# A minibinder against an archaeal cofactor biosynthesis protein

Our starting design is a 94-residue minibinder that sits against a mostly helical face of an archaeal dinitrogenase iron-molybdenum cofactor biosynthesis domain-containing protein. Every structure here is predicted, and every outcome is inferred from those structures rather than measured.

Here is the binder: NIYSFFASLLDDDDDDDDDDDEWELDPKNLKVEKLKIIFRNGLPLVTFTLTSKKGKTKTVTESYRFIRVMYRISKNPKKRKLLKKIYREIIKAQ

And here is the target: MTGDKGRVAISATGASIEGEMDHHFGRCRCFAIAEGEHMLTIENTARDASEGAGVKAAQLMIDNRVDVVITGSLGPKASQVLEEAGIRSFVGISGKVADVLERYRKGRLEASSGDSRDRDVQRKDRDDSLRTH

Computed backbone of the complex, before any changes:
């Protein structure tokens, strides 16, 4: 296991990795998703939701098998969904998508400290097994 | 958008006691029928039919992982009851 970086989603203003992050997780324009040397951009279909944009964006992360979210701001419900799904989050981050991804890969982003109860940020197994009750 | 509907149905912010709305979408009164498990790009999805007390139906397809997450964090008794019905049907379908 290893230096596996997993799939990293960064809230973004556009498709270019030279572009800026978008500040709000639930209302960002798109997500830049990186895994190894591959990058793709997906539209945030939750952006225009009349309600529940954060939860819907978190569902989008789950459905795209994201392991880590990097964003400027993250609402408490979205945070709860991501945490239960075993998806780590880094909050309060800004800058260019490419720079932020590089800092993450070099271990130079600090994890979110919004929860004072250290829950052992463990990679909750993406429990896709349907034999679990 | 079907997953948007289901996510909104389960959002705790929408747990008002509106149990006889026009659509009869009170989560505790919905029947879960015809549940099956499908895979799309290796992602296990659960598809099923929600049937209201008045007989209206809606087909829902959601990732198993999202359903599991919502079950674990939901505090609303009506929404938890619906999620328990879904879980029982998932067990039967395995």
């Amino acid at each position: 296991m290893t230096g596996d970086k997993g799939r990293v989603a960064i809230s973004a203003t556009g498709a270019s990795i030279e572009g800026e992050m978008d500040h709000h997780f639930g209302r960002c324009r798109c997500f830049a998703i990186a895994e190894g040397e591959h990058m793709l951009t997906i539209e945030n279909t939750a952006r225009d939701a009349s309600e529940g944009a954060g939860v819907k964006a978190a569902q989008l992360m789950i459905d795209n098998r994201v392991d880590v979210v990097i964003t400027g701001s993250l609402g408490p419900k979205a945070s709860q969904v991501l945490e239960e799904a075993g998806i780590r989050s880094f909050v309060g981050i800004s800058g260019k998508v490419a720079d932020v991804l590089e800092r993450y890969r070099k271990g130079r982003l600090e994890a979110s400290s919004g929860d004072s109860r250290d829950r052992d940020v463990q990679r909750k197994d993406r429990d896709d097994s349907l034999r679990t009750h | 958008n079907i997953y948007s509907f289901f996510a909104s149905l389960l959002d705790d912010d929408d747990d008002d006691d509106d149990d006889d709305d026009e659509w009869e979408l009170d989560p505790k009164n919905l029947k879960v029928e015809k549940l099956k498990i499908i895979f799309r790009n290796g992602l296990p999805l659960v598809t099923f039919t929600l049937t209201s007390k008045k007989g209206k139906t809606k087909t829902v397809t959601e990732s198993y992982r999202f359903i599991r997450v919502m079950y674990r964090i939901s505090k609303n008794p009506k929404k938890r009851k619906l999620l328990k019905k879904i879980y029982r049907e998932i067990i039967k379908a395995q």

Look first at the binder's second helix. Its Arg65, Phe66, Val69 and Ile73 cover a largely nonpolar patch around target Val55, Ile62, Val81 and Ala85, while its Arg72 forms a salt bridge with target Glu84. From the preceding strand, Glu62 and Ser63 hydrogen-bond to target Gln59 and Asp63, respectively. The binder's first helix meets target Lys56, and its Asp11 and Asp13 pair with target Lys77.

We compare each mutant with the incumbent, the best design so far, from which it is made.

## The second helix and its polar surroundings

We begin with D13E, F39L and V69L, which together are predicted to impair binding severely. No reliable complex emerges. Binder Phe39 has no steady contact to lose, and Glu13 keeps the charge that pairs with target Lys77. Leucine may be too large where Val69 fits against target Val81, Glu84 and Ala85.

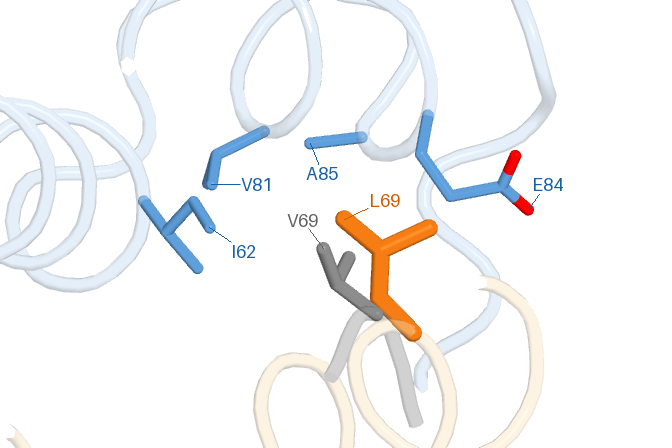
V69L is overlaid on the earlier pose near target Val81 and Ala85, with the old side chain gray, the new orange and target residues blue. Here and below, any dashes link polar atoms that lie close in one sampled model; the text counts only contacts that most of the models share.

The next mutant, D14E with L43F and I73K, is predicted to be very damaging. Its placement is uncertain, so we reason from the incumbent. Lys73 would bring charge beside target Val81, and Phe43 would add bulk beside target Asp63.

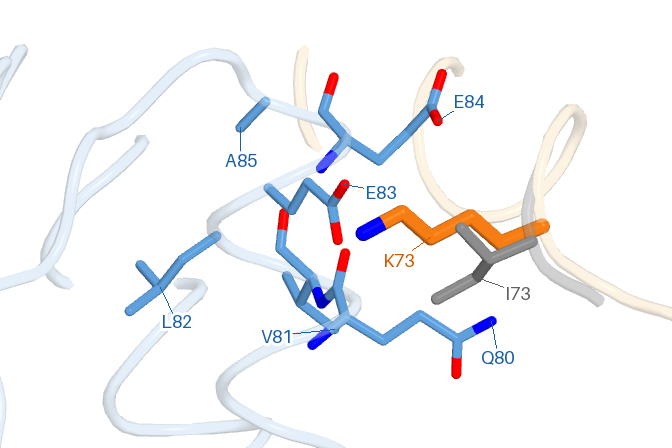
I73K is overlaid on the earlier pose near target Gln80, Val81 and Glu84.

Combining E62R, R65V and F66M is predicted to impair binding. The binder shifts, though its Arg62 still hydrogen-bonds to target Gln59. Val65 loses the hydrogen bond to the backbone of target Ala85, and Met66 no longer reaches target Val55. Either loss could matter.

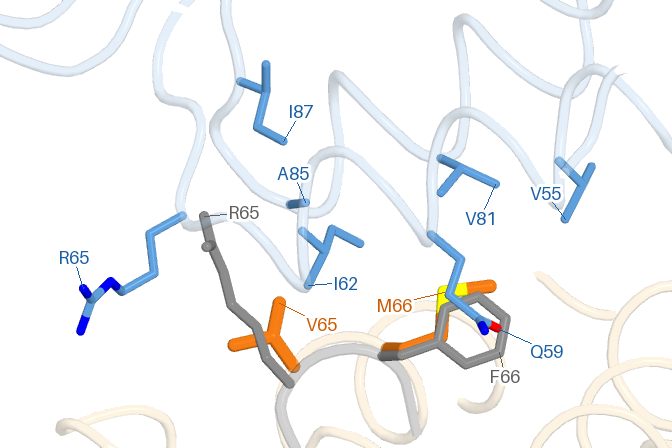
R65V and F66M appear with target Val55, Gln59, Ile62 and Ala85.

D11G with P44A is predicted to be tolerated, with no real gain, so the incumbent stays. Gly11 only grazes target Val55 and Lys77, and binder position 44 makes no steady contact. The lost salt bridge seems dispensable, perhaps because other binder acids lie nearby.

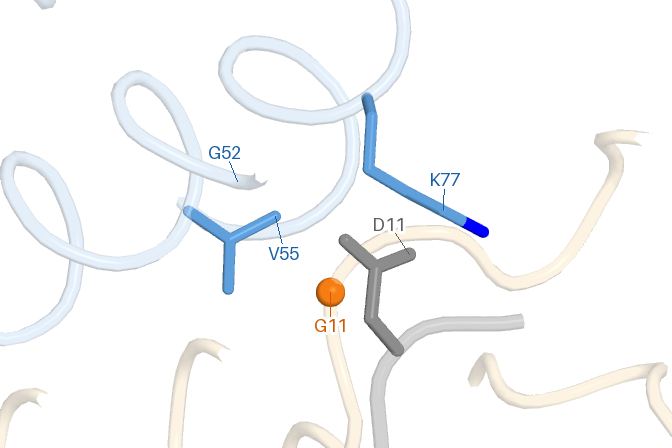
D11G appears with target Gly52, Val55 and Lys77.

Now take P44K, V69K and Q94Y, a set predicted to impair binding sharply. The binder finds no convincing position. Only Val69 among the three has steady target contacts, so I suspect the cost of burying a lysine against target Val81 and Ala85.

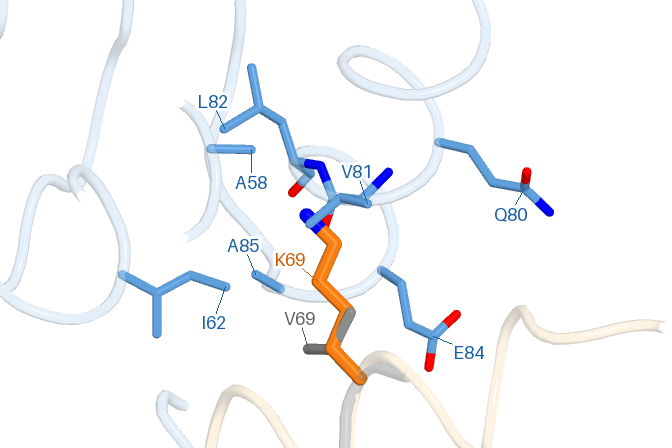
V69K is overlaid on the earlier pose near target Ile62, Val81 and Ala85.

Pairing E62K with I73G is predicted to be highly damaging, and leaves the docking unresolved. Glycine removes the side chain resting on target Gln80, Val81 and Glu84, and may loosen the helix. Lys62 reverses the charge beside target Gln59.

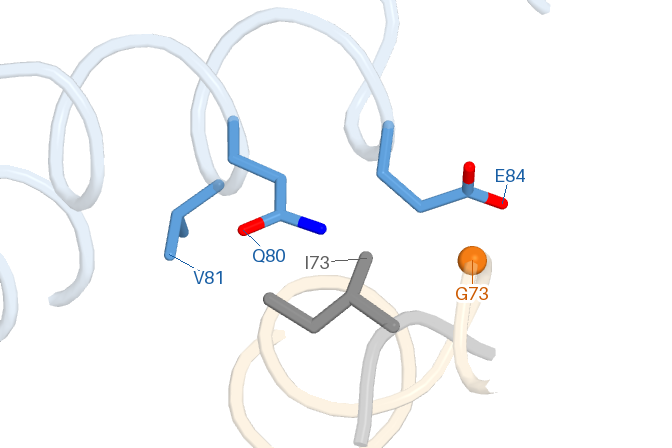
I73G is overlaid on the earlier pose near target Gln80, Val81 and Glu84.

R65K, F66L and I73A are together predicted to impair binding greatly. No trustworthy arrangement results. Each substitution shrinks a side chain over the target's nonpolar patch, and lysine may not reproduce arginine's hydrogen bond to target Ala85.

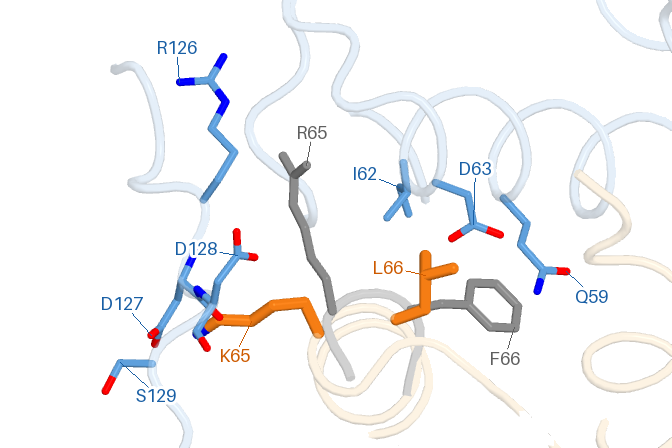
R65K and F66L are overlaid on the earlier pose near target Gln59, Ile62 and Asp63.

## The first helix

The mutant carrying L10Y, D15G and I73V is predicted to improve binding. Where Leu10 has no steady contact, Tyr10 lies against target Val55, Lys77 and Val81 and hydrogen-bonds to Gln80. A ring tipped with a hydroxyl suits this border between nonpolar and polar surface. Binder Asp11 gains a hydrogen bond to the backbone of target Gly52, although it also nears the like-charged Glu51.

Meanwhile, binder Val73 touches only target Glu84, and position 15 remains without a steady partner. Tyrosine is the likeliest contributor, but it is not tested alone. All three substitutions go forward.

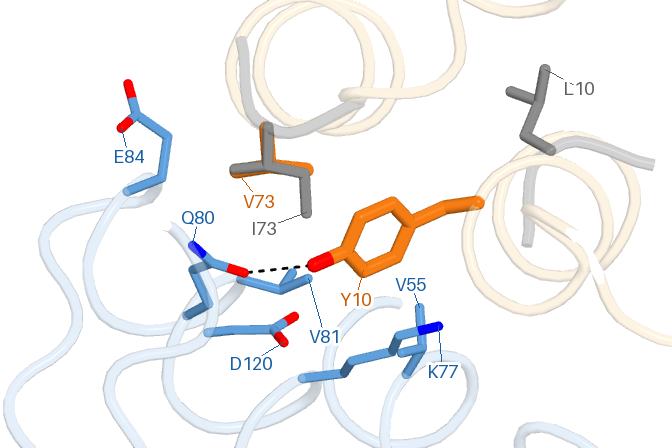
I73V and L10Y appear with target Val55, Lys77, Gln80, Val81 and Glu84.

Adding S8E and Y64L is predicted to be advantageous. Ser8 merely brushes target Lys56 in the incumbent, whereas the longer Glu8 rests against it and forms a salt bridge, a plausible source of the gain. Binder position 64 has no steady contact either way. Binder Ser4 gains a hydrogen bond to target Gln59, while binder Asn41 loses one to target Arg65. This mutant becomes the incumbent.

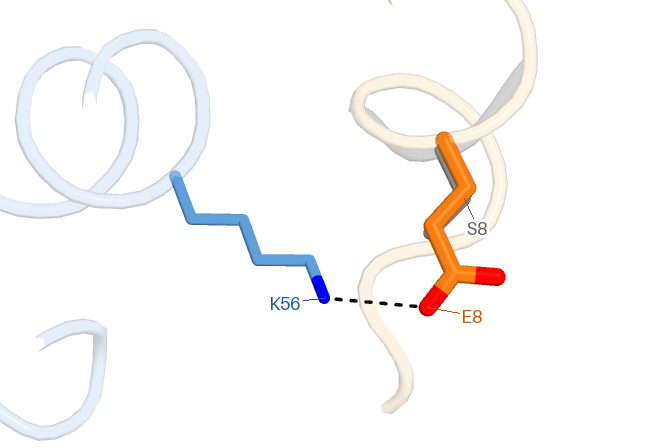
S8E appears with target Lys56.

Y10W, D11S and S63N are predicted to impair binding severely. Trp10 holds none of tyrosine's contacts, perhaps because its larger ring does not fit. Ser11 still touches target Gly52 but loses the hydrogen bonds to it and to target Lys77. Asn63 keeps its bond to target Asp63, which points suspicion toward the first helix.

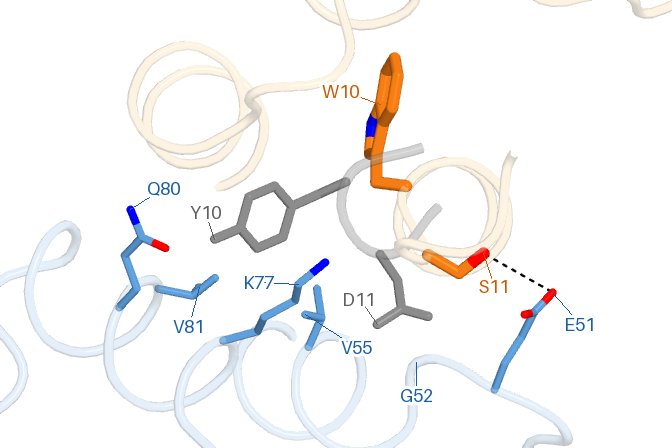
D11S and Y10W appear with target Gly52, Val55, Lys77 and Gln80.

What about Y10S, D11S and F66L? They are predicted to be very damaging, with no dependable complex. Two aromatic rings disappear, probably uncovering target Val55 and Val81 at one site and thinning the packing on target Gln59 and Ile62 at the other.

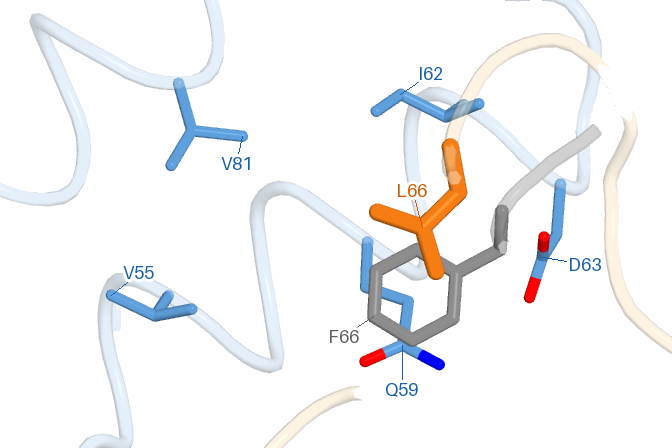
F66L appears with target Val55, Gln59, Ile62 and Val81.

## The nonpolar patch and its rim

Next come S4K, R65M and F66N, predicted to impair binding heavily. The model cannot place this mutant with confidence. Met65 cannot donate arginine's hydrogen bond to target Ala85, Asn66 offers target Ile62 a polar partner, and Lys4 may repel target Lys56.

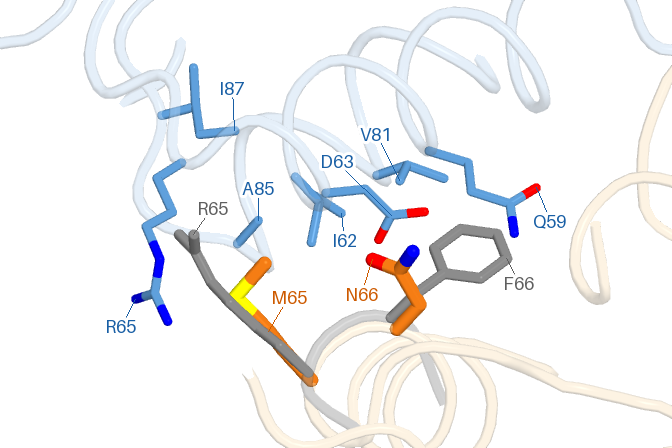
R65M and F66N are overlaid on the earlier pose near target Gln59, Ile62 and Ala85.

E8S with V69F is predicted to be severely damaging, and no clear binding mode survives. Ser8 gives up the salt bridge to target Lys56, but earlier incumbents dock with that serine. The stronger suspect is therefore Phe69, which may crowd target Ile62, Val81 and Ala85.

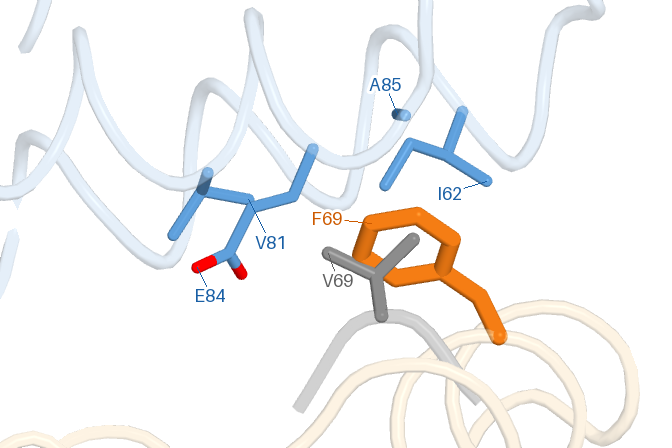
V69F appears with target Ile62, Val81, Glu84 and Ala85.

Together, S63F and R65E are predicted to impair binding greatly. The binder shifts, and Phe63 lands on target Glu51 and Lys77, leaving serine's partner, target Asp63. Glu65 only skims target Gln59, losing arginine's hold on target Ile62 and Ala85. The original hydrogen bonds may help set the binder's position.

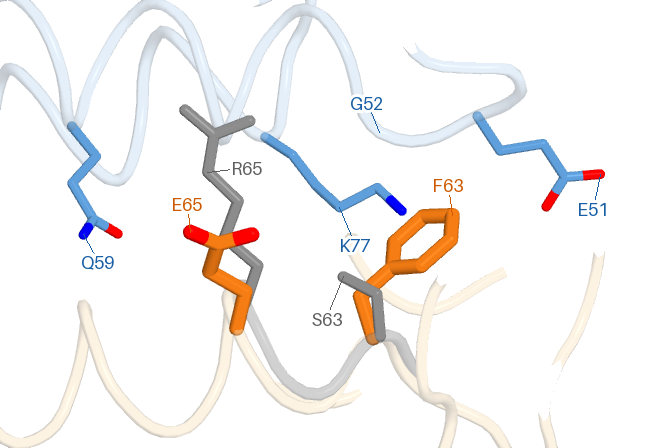
R65E and S63F appear near target Glu51, Gln59 and Lys77, with the old binder overlaid on the new pose.

The combination E62Q, F66P and R72K is predicted to be highly damaging. It yields no credible complex. Proline removes the ring against target Gln59 and Ile62 and tends to distort helices, so it seems more disruptive than the two milder substitutions.

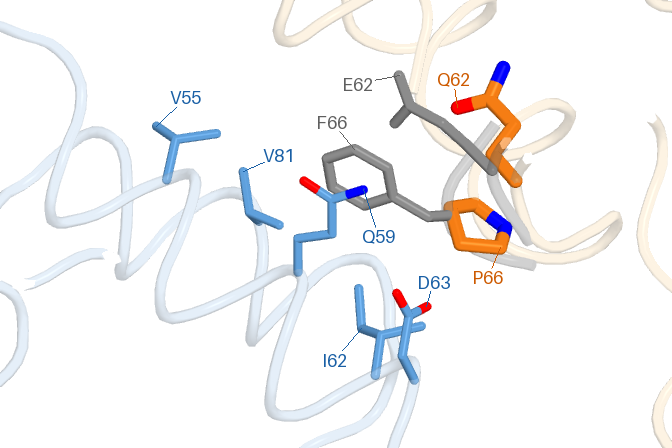
F66P and E62Q are overlaid on the earlier pose near target Gln59, Ile62 and Asp63.

A mutant with Y10V, F66Y and R72W is predicted to impair binding sharply. Its docking is uncertain, but Val10 lacks tyrosine's reach, Tyr66 adds a hydroxyl near target Ile62, and Trp72 cannot form a salt bridge with target Glu84.

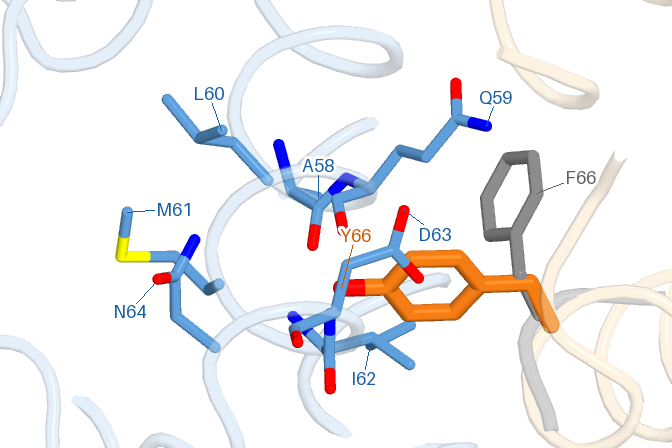
F66Y is overlaid on the earlier pose near target Ala58, Gln59 and Ile62.

Now take S4G, M70I and Y71I, a set predicted to improve binding. Gly4 loses the hydrogen bond to target Gln59, Ile70 touches target Val81 more lightly than methionine does, and position 71 has no steady contact. These local changes do not explain the gain. The interface may settle differently: binder Tyr3 gains contact with target Gln59 and binder Phe66 with target Val81, while binder Leu43 leaves target Asp63. All three substitutions are kept.

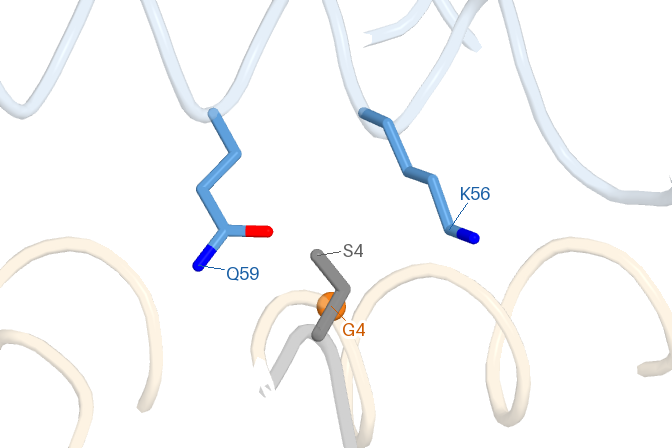
S4G appears with target Lys56 and Gln59.

## The whole interface

That mutant is the best overall, and is predicted to improve binding greatly over the start. It carries S4G, S8E, L10Y, D15G, Y64L, M70I, Y71I and I73V.

Here is its sequence: NIYGFFAELYDDDDGDDDDDDEWELDPKNLKVEKLKIIFRNGLPLVTFTLTSKKGKTKTVTESLRFIRVIIRVSKNPKKRKLLKKIYREIIKAQ

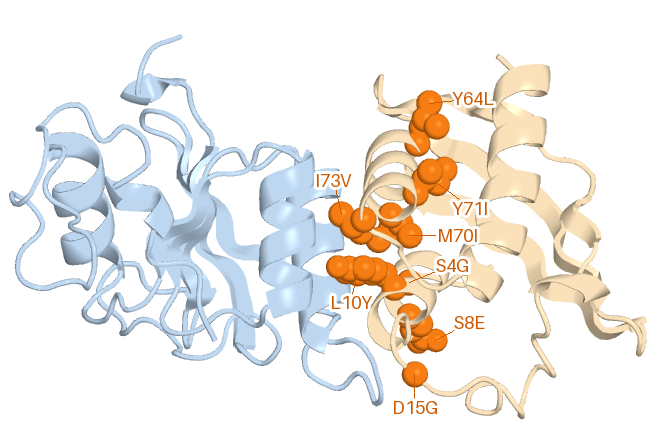
The final complex shows the target pale blue, the binder pale orange and side chains that differ from the start as orange spheres.

So what does this target want? Every mutant changes several residues, so lessons about single positions remain inferences. The predictions favor close nonpolar cover over target Val55, Ile62, Val81 and Ala85, supplied by tyrosine at binder position 10, phenylalanine at 66 and a compact valine at 69, with valine or isoleucine alongside at 73.

Around the rim, they favor matched polar partners: binder Glu8 for target Lys56, binder Arg72 for target Glu84, and hydrogen bonds from binder Glu62, Ser63 and Arg65 to target Gln59, Asp63 and the Ala85 backbone. They disfavor combinations that put bulk or charge at binder position 69, put glycine, alanine or lysine at 73, or replace the binder's Tyr10, Arg65 or Phe66.